# Substitutions in a nanobody against a DNA-binding ferritin-like protein

The target is the DNA-binding ferritin-like protein (oxidative damage protectant) from Bacilli.

Target sequence: MSELTIDEQYAAELKQSDIDHHVPTAGAMTNHILSNLMVAYVKLTQVKWYVKGPQSLALRTAYQRLLDQNVRQFAELGELLLDENQKPSSTTAELTKYSMLEENGAFKYQSADELVAATIKDFDTENLFVDRAIKLAEKETRPALAAWLVAYRGSNNRNIRELQAYLGNDARTGLEEEDEDDND

Starting nanobody, numbered sequentially: EVQLVESGGGVVQPGGSLRLSCAASGFISRYHILYWYRQAAGIERELIAYILGSSTKKYVDSVKGRFTISRDNSENTMYLQMNSLRAEDTGLYYCARRRFGPGPSPGDEDFIEHWGQGTLVTVSS

Modelled complex:
Amino acid sequence: MSELTIDEQYAAELKQSDIDHHVPTAGAMTNHILSNLMVAYVKLTQVKWYVKGPQSLALRTAYQRLLDQNVRQFAELGELLLDENQKPSSTTAELTKYSMLEENGAFKYQSADELVAATIKDFDTENLFVDRAIKLAEKETRPALAAWLVAYRGSNNRNIRELQAYLGNDARTGLEEEDEDDND
Amino acid sequence: EVQLVESGGGVVQPGGSLRLSCAASGFISRYHILYWYRQAAGIERELIAYILGSSTKKYVDSVKGRFTISRDNSENTMYLQMNSLRAEDTGLYYCARRRFGPGPSPGDEDFIEHWGQGTLVTVSS
């Protein structure tokens, strides 16, 4: 065991993260998922707080369910990364940095339908991360992580379908087809 | 081997518009992140926009509201619509792509798999 100060330990963690940039890893890809979950919590909260219109009470209820699910998923994924001997991001700055979900305070003024549509697109965007993470977890022989990610993929798809139904749509309306991953 | 070829650059007056295209010789899927970078003379190349999937788009503040990135995977092509052009938009515009993967920043050039050769945009009165 190295006898490093806490600052030296953190610096070593950051250097290892830089090395991991050269080879995609399940841990790093999953950390983007964790980061997106944190930002999604705030975005789901924004919709719950500010949605207006005749369906606002129903949407508040639906978004509370999504928030409860989000909190559970974030906690479970953080523990699972630690179980896999990974180092999940643990500051708000890191989590915000690694998230690819768009935040904007002005979005609260969008219509209920626009807010729901944006939520659907966020779940679909998260699935791009999940698809890559599953493949990496399988390649690295991490069955517990892969299994959780597969279940999470299904959870996102259920959320997409239910929110699309609110809009009067089929599950994949307005979303890209789910193509097989092109292995460059 | 994938090659990226930009087109649509040229000379335009301030306030004008241009539409850049980036044609890929290979398949583009929803799992590719596509980028536009620009480089003015004497300055490091800077990321100006990227697109992930069909709807996740990010822009640097200096071009927000003026530039629009888009993609057409069936044509293996990405676009940059540039409106309200300013003198500071002058530069060599590169498209780039990578397969979606981990990293602390989507625009980290170390992870770019393919670069175009660039197309020149000149904004002058």

All structures and binding effects here are computed predictions, not measurements.

1. We begin with S54Y and F100L. The binder's S54, in CDR2, rests against target E176, while F100, in CDR3, sits among target M29, L128, F129 and R132. This variant is predicted to bind more tightly than the starting design, and it becomes the parent for further substitutions. L100 keeps the same neighbours and the backbone hydrogen bond to R132, while Y54 finds no lasting partner. Leucine may fit this largely hydrophobic patch better, but the two effects cannot be separated.

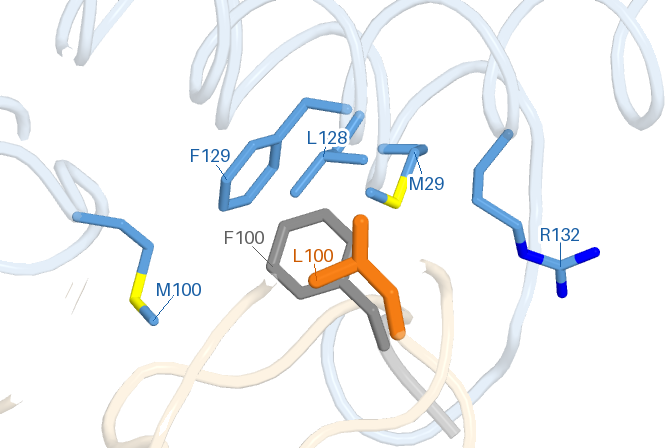
F100L among target M29, L128, F129 and R132, with the old side chain gray, the new one orange and target residues blue. These views use one predicted model apiece and draw its polar contacts as dashes; a bond that most other predictions lack is treated as absent in the text.

2. S55G removes a CDR2 side chain that touches target K121, and L100M replaces the leucine in the hydrophobic patch. Relative to the parent, the pair makes the predicted interaction much weaker. The binder cannot be placed reliably, so its new contacts are unknown. Added flexibility at either position could be responsible.

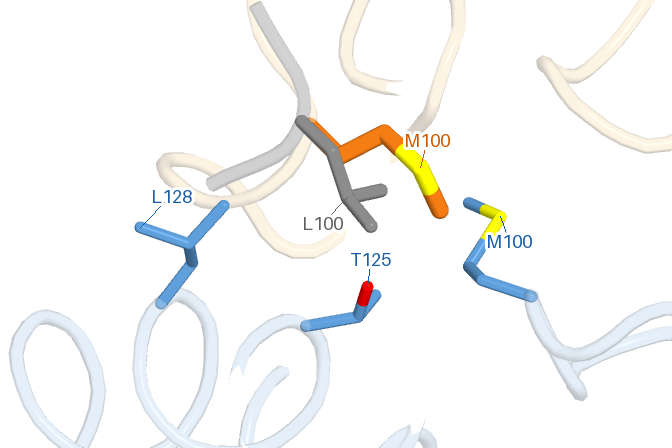
Binder L100M near target M100, T125 and L128, with the old binder laid onto the new pose.

3. L100E changes the same leucine, and G101W enlarges its neighbour, which only grazes target M29 and H32. In predicted binding, this set falls far short of the parent. No dependable arrangement of the complex emerges. Burying a carboxylate among hydrophobic side chains is a plausible cost, though the tryptophan may contribute.

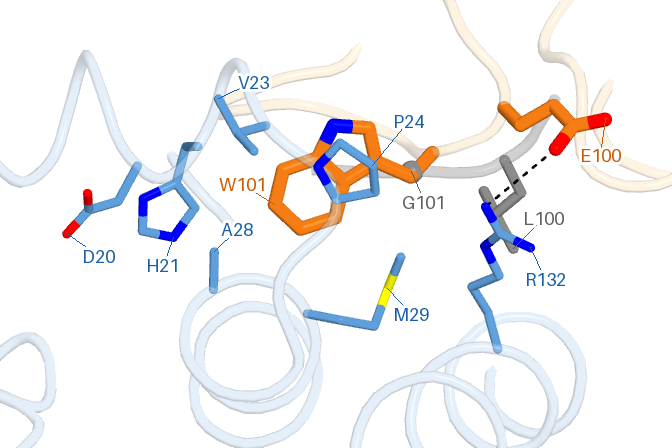
L100E and G101W with target P24, A28, M29 and R132.

4. Y54G removes the unpartnered CDR2 tyrosine, and T56A removes a group that hydrogen-bonds to target T125. With these two, the binder ends up with better predicted binding, and this variant is the new parent. A56 lies against T125, and G54 brushes target E176. The binder's R30 and I33 gain contacts with target E178 and M100, respectively, while its K58 trades target E102 for a hydrogen bond to the backbone of target S99. Smaller side chains may let CDR2 settle more comfortably.

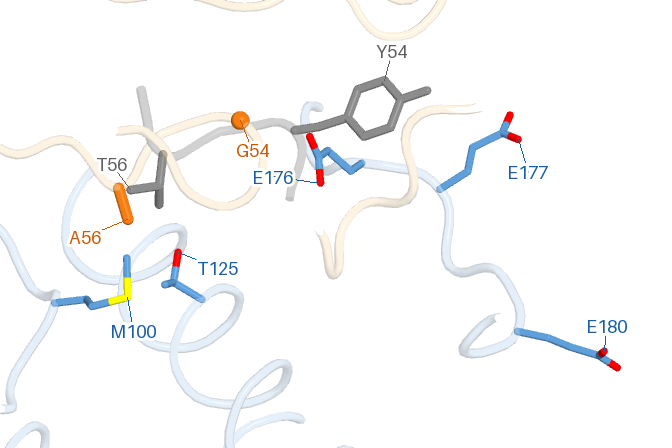
Y54G and T56A with target M100, T125 and E176.

5. R99Y replaces a CDR3 arginine that forms salt bridges with D181 and D182 in the target's acidic tail but also sits near the positive target R132. It is worth a look because it hardly moves predicted binding, and the parent stays. Y99 leans on R132 and gives up the salt bridges. The new packing and relief from repulsion may offset the lost attraction.

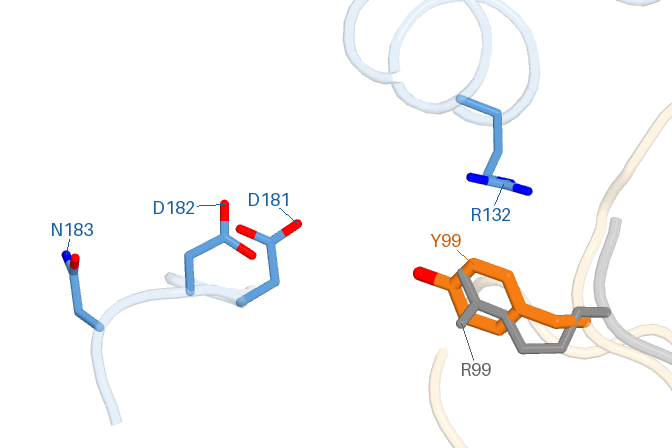
R99Y beside target R132, D181 and D182.

6. K57E reverses a CDR2 charge in faint contact with target E102, and L100Y replaces the leucine beside target M29, L128 and F129. This variant is expected to bind far less tightly than the parent. Its position on the target is too uncertain to read contacts from. Phenylalanine occupies the patch in the starting design, so tyrosine's hydroxyl is a likelier problem than its ring, although repulsion between binder E57 and target E102 could also matter.

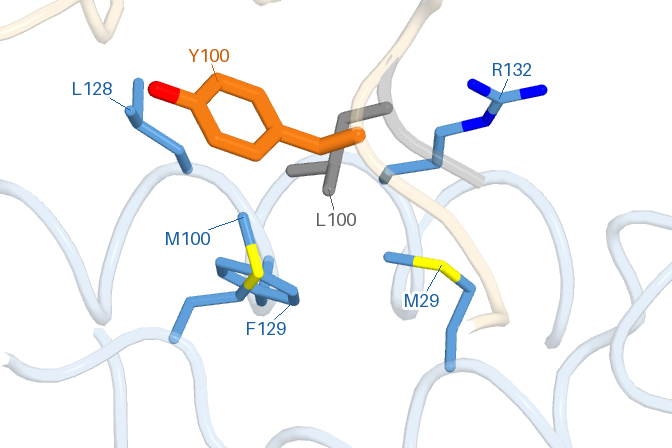
L100Y with target M29, L128, F129 and R132.

7. S55H changes the serine against target K121, and G101W changes the glycine near target M29 and H32. Relative to the parent, the modelled interaction is neither clearly stronger nor weaker, so neither substitution is kept. H55 contacts target K121 and D124 and hydrogen-bonds to T125 and the K121 backbone, while W101 reaches target P24. Losses elsewhere may cancel these gains, including the hydrogen bond from the binder's framework N73 to target E176.

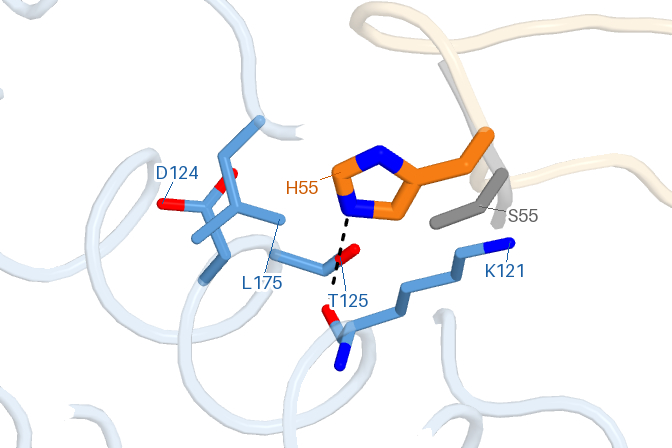
S55H beside target K121, D124 and T125.

8. Y31K and I33L both alter CDR1. The binder's Y31 lies against target L128, D131 and R132 and hydrogen-bonds to D131, while its I33 touches target M100. This set is predicted to underperform the parent. L33 preserves its contact, but K31 only skims the target, and binder L100 loses its packing against R132. The missing tyrosine is the likelier cause, since a flexible lysine offers no broad, flat surface.

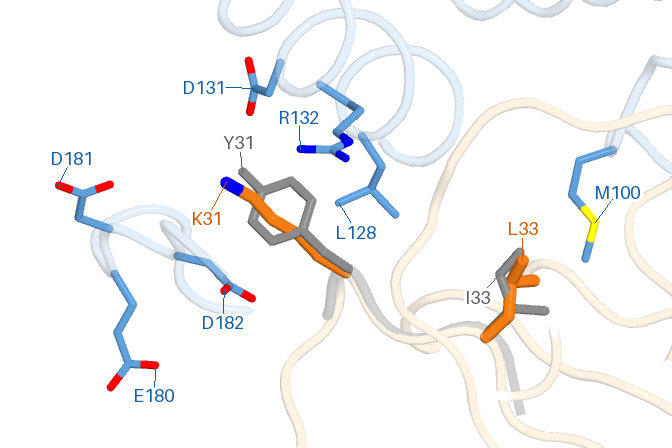
Y31K and I33L with target M100, L128, D131 and R132.

9. Y31H puts a smaller ring in place of that tyrosine, and P104I replaces a CDR3 proline resting on target Y98. Here the binder ends up binding worse in the prediction. H31 touches target D181 instead of the tyrosine's partners, I104 has no stable contact, and binder R99 loses its salt bridge to target D182. Both positions give up packing, so either could explain the decline.

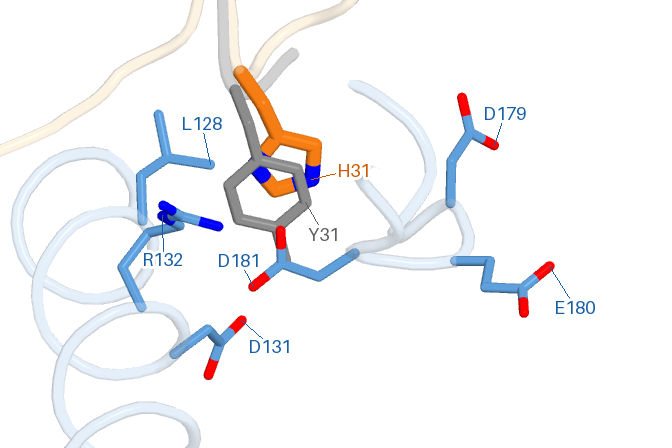
Y31H with target L128, D131, R132 and D181.

10. G53H and G101V add side chains to two binder glycines, the first just reaching target L128 and E176, the second target M29 and H32. The pair deserves a look because it sharply impairs predicted binding. H53 meets L128, V101 remains marginal, and binder Y31 loses its packing against target D131. The loops may need glycine's backbone freedom, but the contacts do not explain so large a drop.

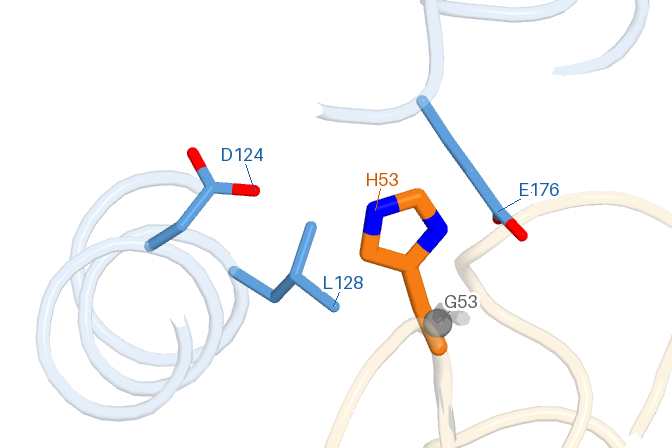
G53H near target D124, L128 and E176.

11. G101I changes only the glycine beside target M29 and H32. Taken alone, it is predicted to leave the binder holding less tightly than the parent. I101 adds no firm contact. Binder S105 picks up target K97 and Y98, while binder Y31 and I33 lose packing against target D131 and M100. Since tryptophan is tolerated here alongside S55H, the trouble may be branching close to the backbone more than size.

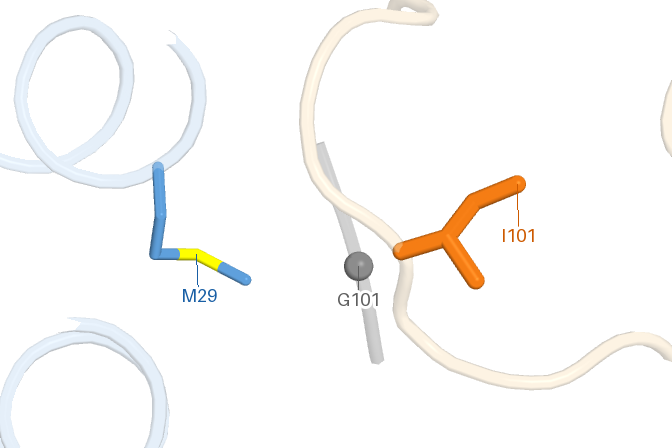
G101I beside target M29.

12. L52T shortens a CDR2 leucine nestled against target M100, L128 and F129, and R99Q neutralizes the arginine paired with target D181 and D182. Relative to the parent, they make the computed interaction far weaker. T52 makes only glancing contacts, while Q99 hydrogen-bonds to target R132 and D184. Because R99Y loses the same charge at little predicted cost, the lost hydrophobic packing at position 52 is the stronger suspect.

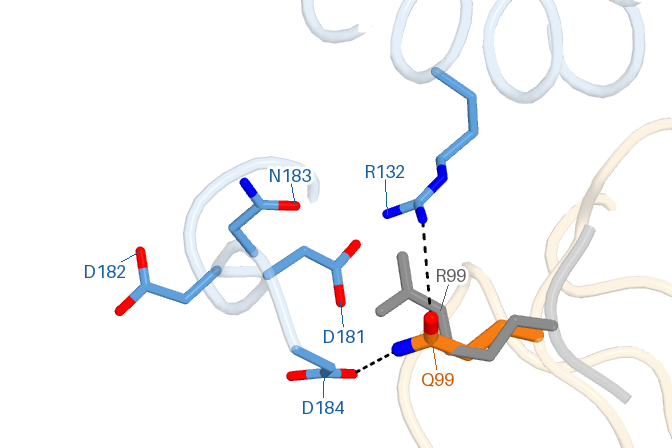
R99Q with target R132, D181, D182 and D184.

13. S55R replaces the serine next to target K121, and P102A replaces a CDR3 proline that fits against target P24, A28 and M29. This set ranks far below the parent in predicted binding. R55 forms a salt bridge with target D124 and reaches G174 and L175, but A102 leaves the proline's partners for target H21. Losing the proline's fit may outweigh the new contacts, though the arginine could carry its own cost.

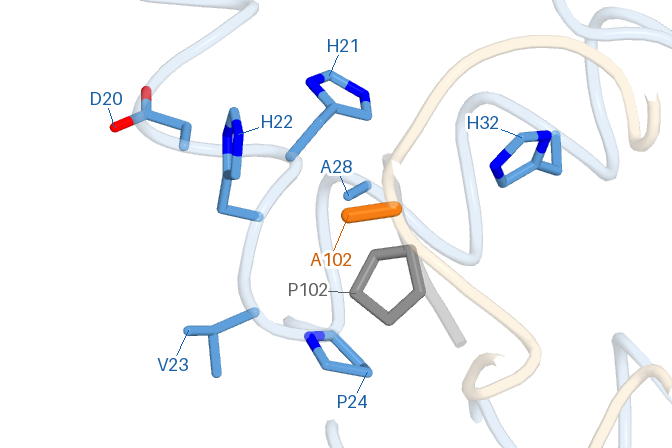
P102A with target H21, P24 and A28.

14. R30N replaces a CDR1 arginine that touches target L128, E176 and E178 and forms a salt bridge with D131, while lying near the positive R153 and R172. As for the outcome, the binder is expected to bind worse. N30 keeps L128 and E178 and hydrogen-bonds to E176, but the salt bridge is gone. Arginine's reach and charge seem to be worth the nearby repulsion.

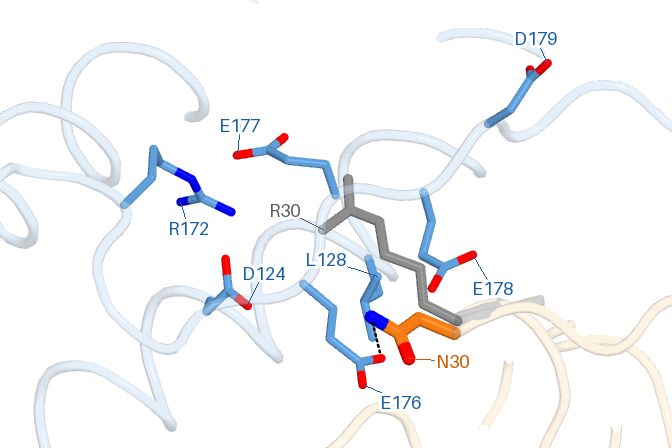
R30N with target L128, R172, E176 and E178.

15. Y31G strips away the ring that covers target L128, D131 and R132. It is worth a look because, on its own, it greatly impairs predicted binding. G31 makes no lasting contact, and the binder's I33 and R99 lose hold of target M100 and D182. Together with the lysine and histidine variants, this suggests that tyrosine's packing and hydrogen bond help anchor the wider interface.

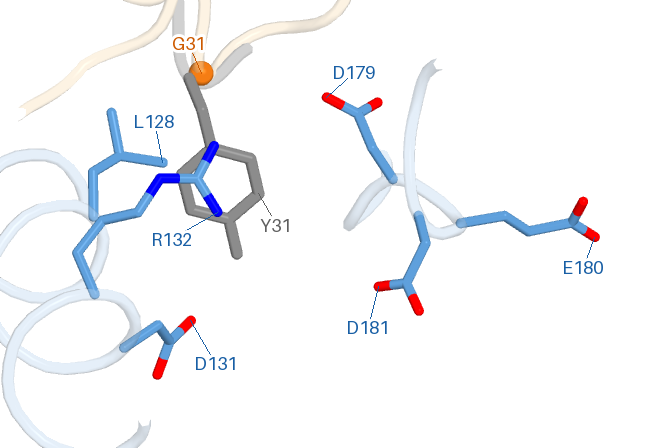
Y31G with target L128, D131 and R132.

16. G54N changes the glycine that brushes target E176, and P104Q changes the proline on target Y98. This variant is predicted to bind less tightly than the parent. N54 hydrogen-bonds to target K121, D124 and T125, and Q104 to target K97 and Y98. However, binder L52 comes away from target M100 and F129, and binder S55 from K121. Polar contacts must compete with water, and these may not repay the lost hydrophobic packing.

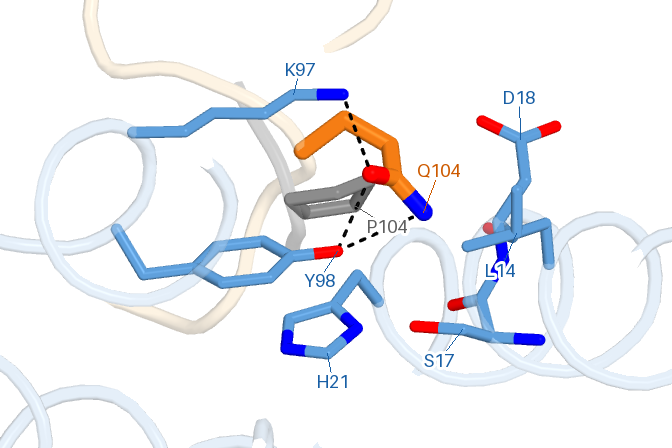
P104Q with target D18, K97 and Y98.

17. P102V changes only the proline seated on target P24, A28 and M29. Relative to the parent, it makes the modelled interaction weaker. The binder shifts, bringing V102 against target H22 and V23, and binder Y31 loses its hydrogen bond to target D131. Alanine also leaves the original site, so proline's rigid ring probably helps hold CDR3 in place.

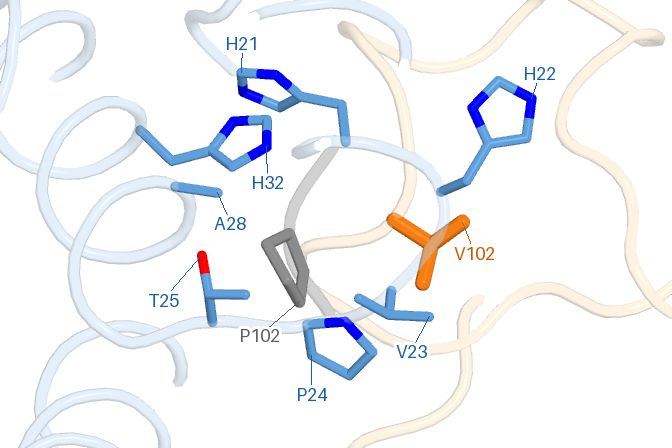
P102V with target H22, V23, P24 and A28.

18. S55Y puts an aromatic ring in place of the serine against target K121. This substitution outperforms the parent in predicted binding and is kept. Y55 lies along target K121 and D124 and hydrogen-bonds to D124 and the backbone of E176. Binder P104 gains a backbone hydrogen bond to target K97, while binder I33 loses target M100. Tyrosine may have the length and shape to bridge the target's helix and tail.

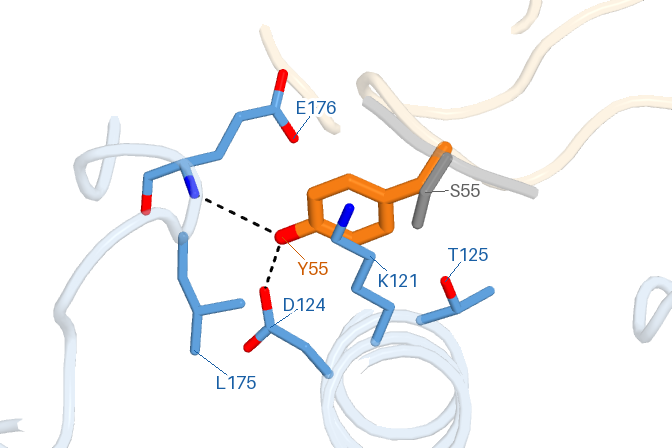
S55Y with target K121, D124 and E176.

The best design overall is variant 18, which carries S54G, S55Y, T56A and F100L relative to the start. It is predicted to bind far better than the starting nanobody, and its interface is modelled with confidence.

Final sequence: EVQLVESGGGVVQPGGSLRLSCAASGFISRYHILYWYRQAAGIERELIAYILGGYAKKYVDSVKGRFTISRDNSENTMYLQMNSLRAEDTGLYYCARRRLGPGPSPGDEDFIEHWGQGTLVTVSS

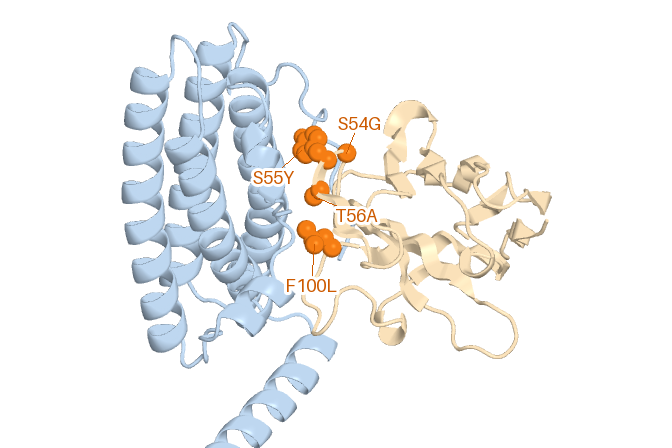
The final complex, with the target pale blue, the binder pale orange and side chains that differ from the start as orange spheres.

The predictions favor a binder that covers the target's hydrophobic patch of M29, M100, L128 and F129, using leucines at binder positions 52 and 100. Around this core, they favor binder Y31 against target D131, R30 near the target's acidic residues, and P102 against target P24, A28 and M29. In CDR2, the preferred combination is small residues at 54 and 56 flanking a tyrosine at 55. Binder position 99 is more forgiving, with arginine and tyrosine faring alike.

The predictions argue against shrinking binder Y31, replacing P102 or putting a side chain branched near the backbone at 101. Polar residues at 52 or 100, methionine at 100, and replacements for G53 or P104 also look risky, though that evidence comes only from paired substitutions. Extra hydrogen bonds and salt bridges are not favored when they come at the expense of the core packing.